# Designing a nanobody against a TIGR02301 family protein

The target is a TIGR02301 family protein from Hyphomicrobiales, possibly a single domain of it: MTRANRLRYVFAAALCLAVTTPATAQTVQPPYEARLIRLSEIVGSVHYLRTLCLKTDEGWRTKMQALIDLEATDPERRARFVAAFNKGYRSFASVHRKCNTVAIEAEELYRKQGLELASEIIARYGN

The starting nanobody is: QVQLVESGGGLVQAGGSLRLSCAASGSISNFFAMGWYRQAPGKQREVVATSFDDGETIYADSVKGRFTISRDNDKNTVDLQMNNLKPEDTADYYCRAVRVSSSLRISDYWGQGTQVTVSS

Structure prediction before any mutation:
């Protein structure tokens, strides 16, 4: 009986404990995931600015919402989209408190960016 | 259906205090944001204070240190304690609540408003 046998058992037990690290397998996402997260953030930011400026029409987000609805198929993914929306809303609420020229121009800019991003996702991955 | 009802407005001398209260009726209690807006005659509506569902609060610069927003999720209420009131705080004050569903559908609710008048 050699000291090497005790060392082999210890290493074998330690290796069995390391088998429980599966977190990286759950991070495989479609190539457009970051764009969908950004789109959700933009929707939140623009929604806040439109509320601030008392704009009540919903047509501005129809294309963006349809794409988000199509992709929000499981609870974890939906939660990430909601978190991004909330971040966008809160970020703009911390800066924009009156419907002044800066807020109006920001609404137009970010609304256009959201529409462009949605069109880009559809054009690249819409098969 | 959610209905927001404000109370606590009125006439007060400069330097005085008022407490506005807003109660949300109905079975919905998970609002992402609740808060207060105001609109003075001839001016656009502006944010006064917002309380988010994680406890973070945001105030207009003109009211920081004088106004305190508080929220009771069990009662579905949001209150605005207004101290050291100034004539420029004279406005209609509106309660607002925002709900965001898991599919990012947004429900916006507004109260009917309550008048605050601060005399000099």
């Amino acid at each position: 009986m050699t000291r090497a046998n005790r060392l082999r058992y210890v290493f074998a037990a330690a290796l069995c404990l390391a088998v429980t690290t599966p977190a990286t397998a759950q991070t495989v996402q479609p190539p457009y995931e970051a764009r969908l997260i950004r789109l959700s953030e933009i929707v939140g930011s623009v929604h806040y600015l439109r509320t601030l400026c008392l704009k009540t029409d919903e047509g501005w987000r129809t294309k963006m919402q349809a794409l988000i609805d199509l992709e929000a198929t499981d609870p974890e993914r939906r939660a990430r989209f909601v978190a991004a929306f909330n971040k966008g809303y809160r970020s703009f609420a911390s800066v924009h408190r009156k419907c002044n020229t800066v807020a109006i121009e920001a609404e137009e800019l970010y609304r256009k960016q959201g529409l462009e991003l949605a069109s880009e996702i559809i054009a690249r991955y819409g098969n | 259906q959610v209905q927001l009802v404000e109370s606590g407005g009125g006439l007060v001398q400069a330097g005085g205090s008022l407490r506005l209260s807003c109660a949300a009726s109905g079975s919905i209690s998970n609002f992402f944001a609740m808060g207060w807006y105001r609109q003075a005659p001839g001016k656009q509506r502006e944010v006064v204070a917002t309380s988010f569902d994680d406890g973070e609060t945001i105030y207009a610069d003109s009211v920081k240190g004088r106004f305190t927003i508080s929220r009771d999720n069990d009662k579905n209420t949001v209150d605005l304690q207004m101290n050291n009131l100034k004539p420029e705080d004279t406005a209609d004050y509106y309660c607002r609540a925002v709900r965001v569903s898991s599919s990012l559908r947004i429900s916006d609710y507004w109260g009917q408003g309550t008048q605050v008048t601060v005399s000099s």

The site is mostly helical. It includes nonpolar target residues (Ile68, Phe81, Val82, Phe85), polar ones (His47, Gln65, Asn86, Tyr89), acidic Asp69 and several arginines, with Arg97 in a loop. Numbering is sequential along each chain, without an antibody scheme, and all mutations are in the nanobody.

Every structure and binding outcome here comes from computational prediction, not measurement. The starting design has no reliable modelled pose.

## Mutant 1

What follows from changing phenylalanine 32 to serine in CDR1 and tyrosine 59 to phenylalanine in CDR2?

Prediction: The mutant scores below the start. It loses an aromatic ring and a tyrosine hydroxyl, but neither design docks convincingly, so contacts cannot explain why.

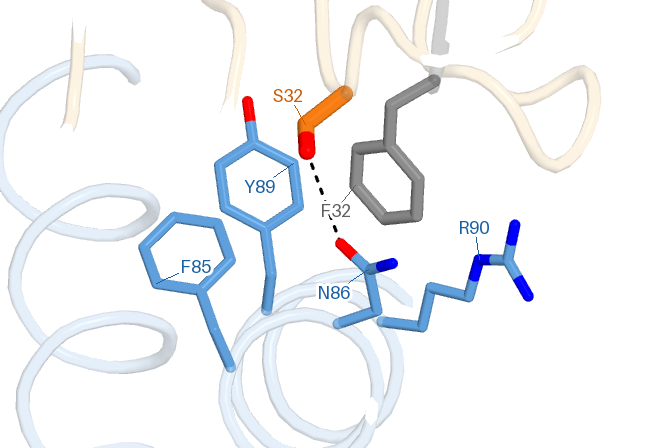
Phenylalanine 32 to serine near target Asn86 and Tyr89, with the old side chain gray, the new one orange and target residues blue. These views use one predicted model apiece and draw its polar contacts as dashes; the text follows the consensus of the predictions, so the two can differ.

## Mutant 2

How do isoleucine 106 to glutamate and aspartate 108 to glutamate, both in CDR3, affect the starting design?

Prediction: Predicted affinity falls. A hydrophobic side chain becomes charged and an acidic one lengthens, with the pose still uncertain.

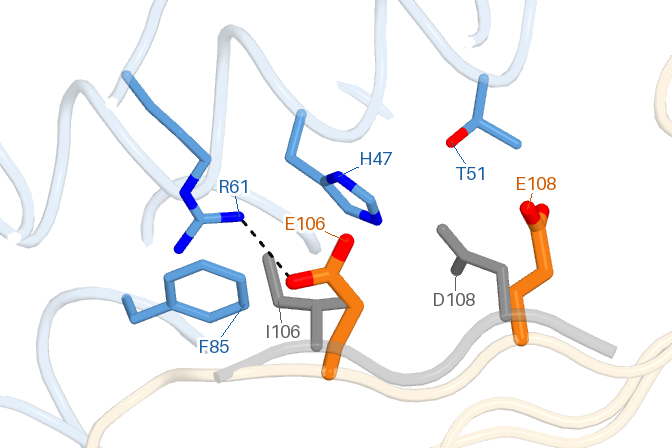
Isoleucine 106 to glutamate and aspartate 108 to glutamate, with target His47, Arg61 and Phe85.

## Mutant 3

What if CDR3 takes serine 102 to isoleucine and aspartate 108 to tyrosine?

Prediction: The pair is predicted to be damaging. The added hydrophobic bulk yields no dependable interface.

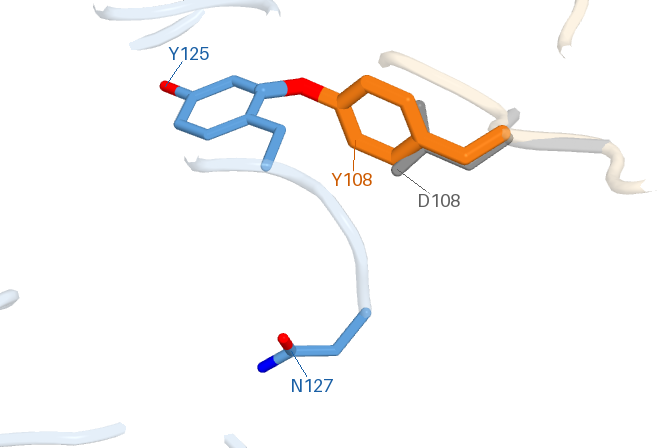
Aspartate 108 to tyrosine near target Tyr125 and Asn127, with the old binder laid onto the new pose.

## Mutant 4

What comes of phenylalanine 52 to methionine in CDR2 with leucine 104 to isoleucine in CDR3?

Prediction: Predicted affinity decreases. Both positions stay hydrophobic while changing shape, and the docking remains unresolved.

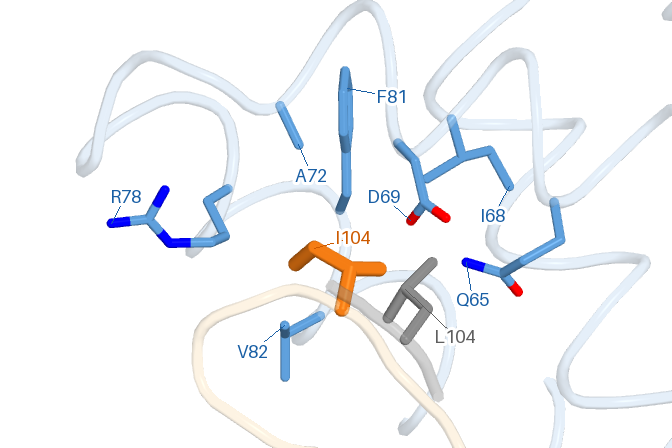
Leucine 104 to isoleucine, with target Ile68, Phe81 and Val82.

## Mutant 5

How do the CDR3 mutations serine 102 to asparagine and isoleucine 106 to aspartate fare?

Prediction: They score below the start. As in mutant 2, an acid at 106 accompanies a decline, though no trustworthy pose shows a cause.

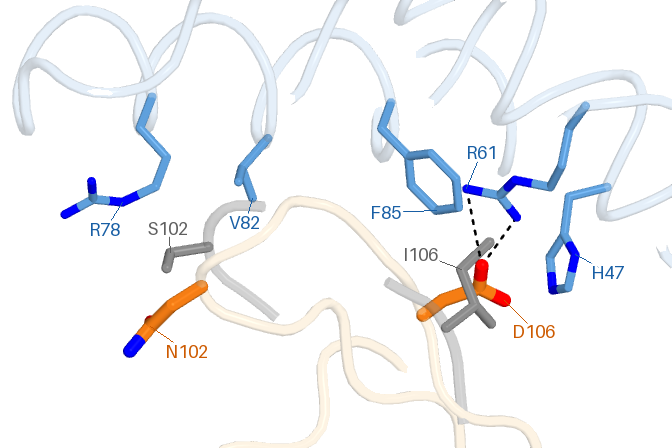
Serine 102 to asparagine and isoleucine 106 to aspartate, with target His47, Arg78 and Phe85.

## Mutant 6

What happens when CDR2 receives aspartate 54 to tyrosine and isoleucine 58 to methionine?

Prediction: Predicted affinity falls. The loop trades a negative charge for a ring and gains a flexible side chain, without finding a clear placement.

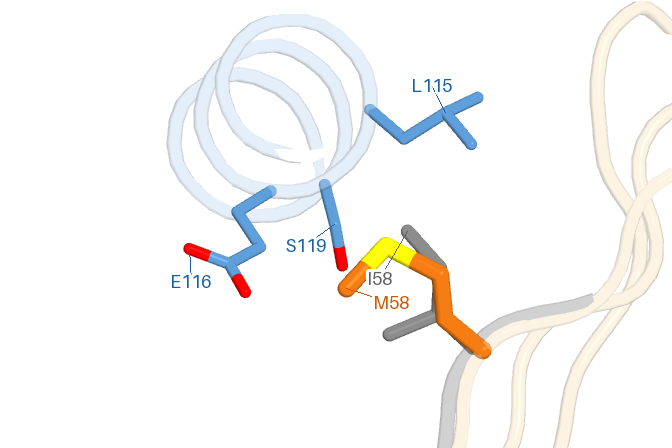
Isoleucine 58 to methionine near target Leu115, Glu116 and Ser119, with the old binder laid onto the new pose.

## Mutant 7

What is the effect of phenylalanine 32 to aspartate in CDR1 and valine 98 to isoleucine in CDR3?

Prediction: The combination is predicted to be damaging, again with no reliable contacts to interpret. The start remains the best design so far.

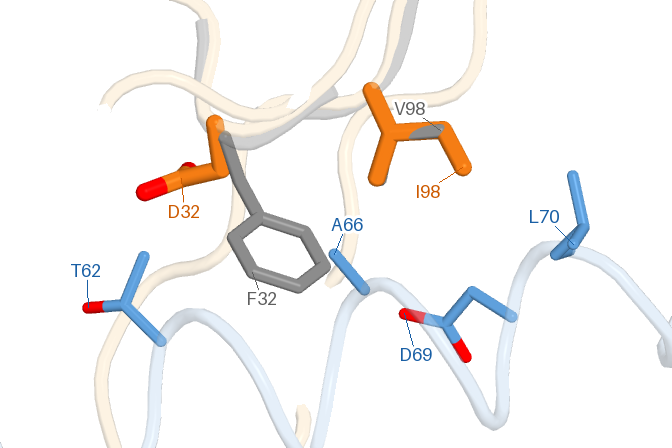
Phenylalanine 32 to aspartate and valine 98 to isoleucine near target Thr62, Asp69 and Leu70, with the old binder laid onto the new pose.

## Mutant 8

What is the effect of phenylalanine 32 to leucine in CDR1 and isoleucine 106 to valine in CDR3?

Prediction: Predicted affinity rises sharply, making this the best design so far. A confident pose appears, with Leu32 against target Asn86 and Tyr89, and Val106 against target His47 and Phe85. Slightly smaller side chains that remain hydrophobic may fit the helical surface more easily, but neither mutation can be credited alone. Both carry forward.

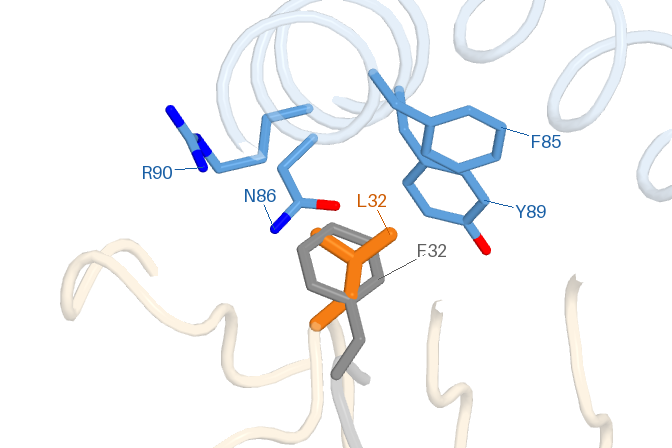
Phenylalanine 32 to leucine, with target Phe85, Asn86, Tyr89 and Arg90.

## Mutant 9

How does mutant 8 respond to leucine 32 to isoleucine in CDR1 and leucine 104 to tyrosine in CDR3?

Prediction: Predicted affinity decreases. Ile32 keeps the same partners. Leu104 had filled a largely hydrophobic pocket of target Ser40, Ile68, Phe81, Val82 and Phe85. Tyr104 leaves Ser40 and Phe85, reaches Gln65 and Arg78, and hydrogen bonds to the target backbone, suggesting that the ring fits the pocket poorly.

Elsewhere, binder Glu46 gains a salt bridge to target Lys98, while binder Asp53 loses its hydrogen bond to target Asn86.

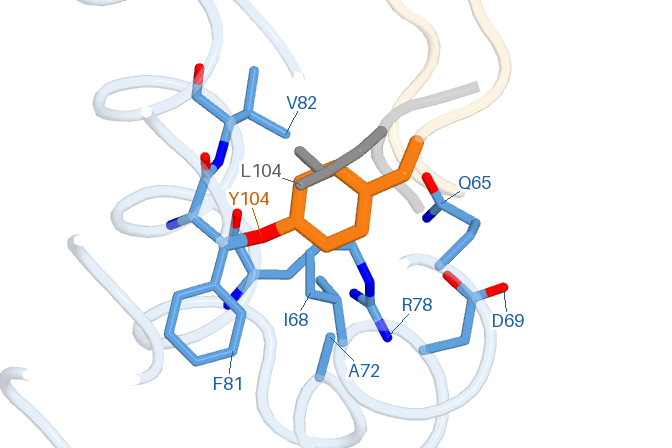
Leucine 104 to tyrosine, with target Gln65, Ile68, Arg78, Phe81 and Val82.

## Mutant 10

What do serine 102 to glutamine and leucine 104 to valine do in CDR3?

Prediction: They are predicted to be tolerated, scoring level with mutant 8, which is retained. Either residue at 102 only grazes target Arg78 and Val82. Val104 loses target Ser40 but keeps all four hydrophobic partners and the backbone hydrogen bond to Arg61, which probably suffices. The binder's Asp53 bond to Asn86 disappears here too, so that loss need not mean a decline.

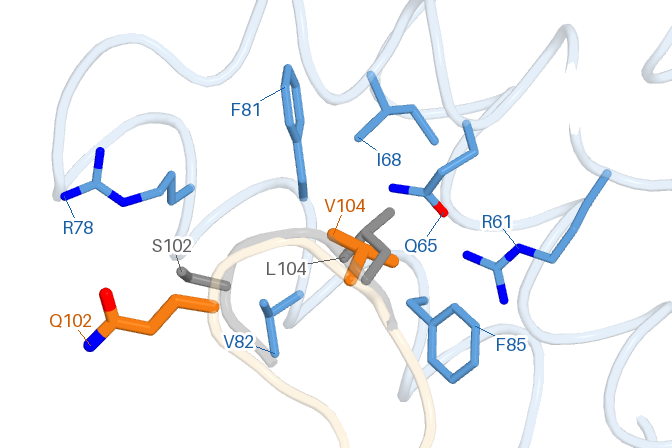
Serine 102 to glutamine and leucine 104 to valine, with target Ile68, Arg78, Phe81 and Phe85.

## Mutant 11

What if CDR3 instead takes serine 103 to methionine and leucine 104 to asparagine?

Prediction: This scores below mutant 8. Ser103 had made a backbone hydrogen bond to target Gln65. Met103 now takes over the pocket and the bond to Arg61, while polar Asn104 hydrogen bonds to target Gln65 and Asp69. The loop appears to shift by one residue to keep the pocket filled, perhaps at a cost in fit.

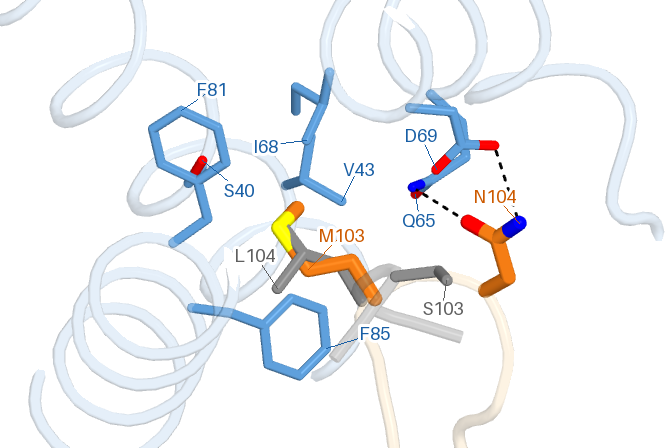
Serine 103 to methionine and leucine 104 to asparagine, with target Gln65, Asp69, Phe81 and Phe85.

## Mutant 12

How do leucine 32 to glycine in CDR1 and aspartate 53 to leucine in CDR2 fare?

Prediction: Predicted affinity falls steeply, and the pose becomes unreliable. Glycine has no side chain to rest on target Asn86 and Tyr89, and leucine cannot replace Asp53's hydrogen bond to Asn86 or salt bridge to target Arg90. Either loss could be responsible.

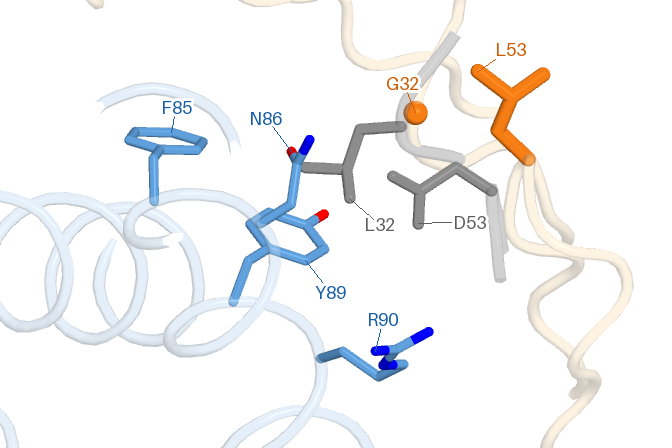
Leucine 32 to glycine and aspartate 53 to leucine, with target Asn86, Tyr89 and Arg90.

## Mutant 13

What results from valine 100 to glutamine and leucine 104 to tyrosine in CDR3?

Prediction: The pair is predicted to be severely damaging, and no convincing pose survives. Val100 and Leu104 both lay against target Phe85. Mutant 9 stayed docked with Tyr104, so a polar glutamine beside that ring plausibly adds to the harm, although the two mutants also differ at 32.

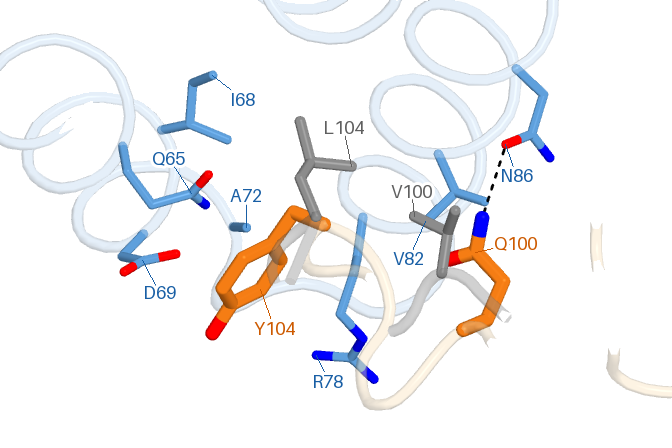
Valine 100 to glutamine and leucine 104 to tyrosine, with target Ile68, Arg78, Val82 and Asn86.

## Mutant 14

What comes of isoleucine 58 to asparagine and tyrosine 59 to aspartate in CDR2?

Prediction: Predicted affinity increases, and this becomes the best design so far. Ile58 had leaned on target Arg97, and Tyr59 made a backbone hydrogen bond to it. Asn58 now meets target Ser94, while Asp59 only brushes Arg97. Polar and acidic residues may suit this positively charged edge, but the contacts do not clearly explain the gain.

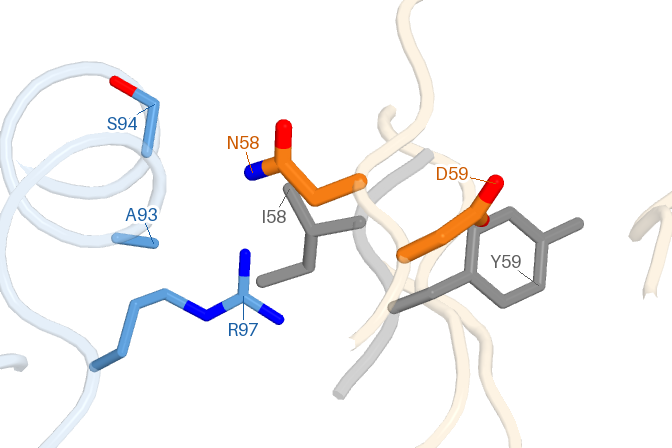
Isoleucine 58 to asparagine and tyrosine 59 to aspartate, with target Ala93, Ser94 and Arg97.

## Mutant 15

How does mutant 14 respond to alanine 33 to glutamate in CDR1 and arginine 99 to tyrosine in CDR3?

Prediction: The pair is predicted to be advantageous, giving a new best design so far. Ala33 had no lasting contact, whereas the longer Glu33 hydrogen bonds to target Tyr89. Binder Arg105 also gains a salt bridge to target Asp69, while Asn58 leaves Ser94. The new polar bonds may account for the gain. Neither residue at 99 steadily touches the target, though an indirect effect is possible.

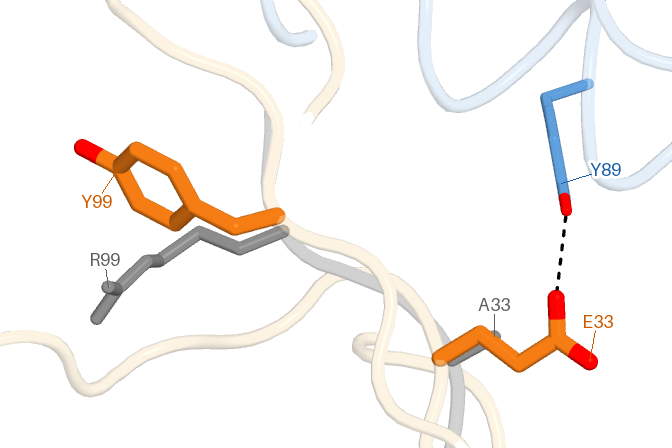
Alanine 33 to glutamate and arginine 99 to tyrosine, with target Tyr89.

## Mutant 16

What do serine 102 to asparagine and leucine 104 to alanine do in CDR3?

Prediction: The mutant scores far below mutant 15. Ser102's contact with target Arg78 fades to a light touch. Ala104 only skims target Gln65 and Val82, giving up leucine's packing and the backbone bond to Arg61. Since valine was tolerated, alanine is probably too small for the pocket, though Asn102 may contribute.

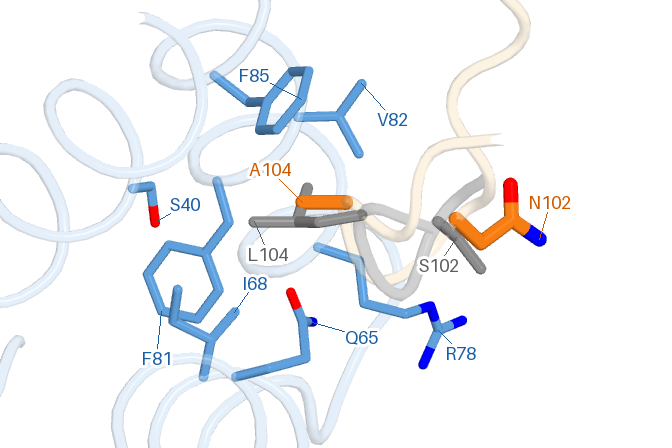
Serine 102 to asparagine and leucine 104 to alanine, with target Ile68, Arg78, Phe81 and Phe85.

## The final design

Mutant 15 is the best overall, with a confident modelled interface and predicted affinity far above the start. It carries Leu32, Glu33, Asn58, Asp59, Tyr99 and Val106.

Its sequence is: QVQLVESGGGLVQAGGSLRLSCAASGSISNFLEMGWYRQAPGKQREVVATSFDDGETNDADSVKGRFTISRDNDKNTVDLQMNNLKPEDTADYYCRAVYVSSSLRVSDYWGQGTQVTVSS

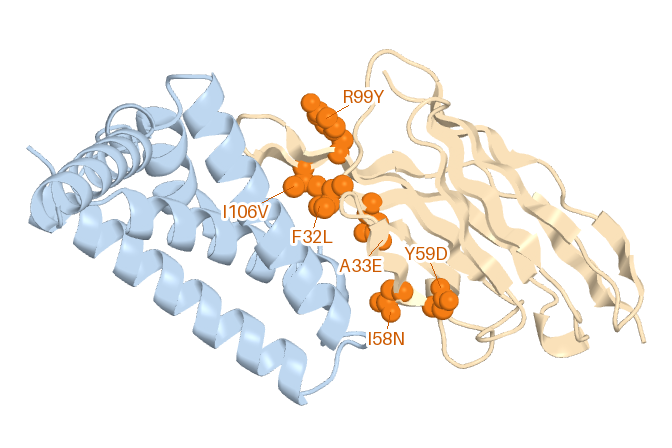
The whole final complex, with the target pale blue, the binder pale orange and side chains that differ from the start as orange spheres.

## What this target wants

The predictions favor a medium aliphatic side chain, leucine or valine, at binder position 104, in the pocket formed by target Ile68, Phe81, Val82 and Phe85. Binder Val100 and Val106 add small hydrophobic groups against Phe85, and Arg105 pairs with target Asp69.

Around target Tyr89, they favor hydrophobic packing from binder Leu32 and Phe52 and a hydrogen bond from Glu33. Acidic Asp53 and Asp54 form salt bridges with target Arg90. At the edge, polar Asn58 and Asp59 hydrogen bond to target Ala93 and Arg97, respectively, through backbone atoms.

The predictions disfavor alanine, asparagine or tyrosine at 104, glutamine at 100, acids at 106, and stripping the side chain at 32 together with the charge at 53. Because every mutant pairs two mutations, these single-position preferences remain inferences.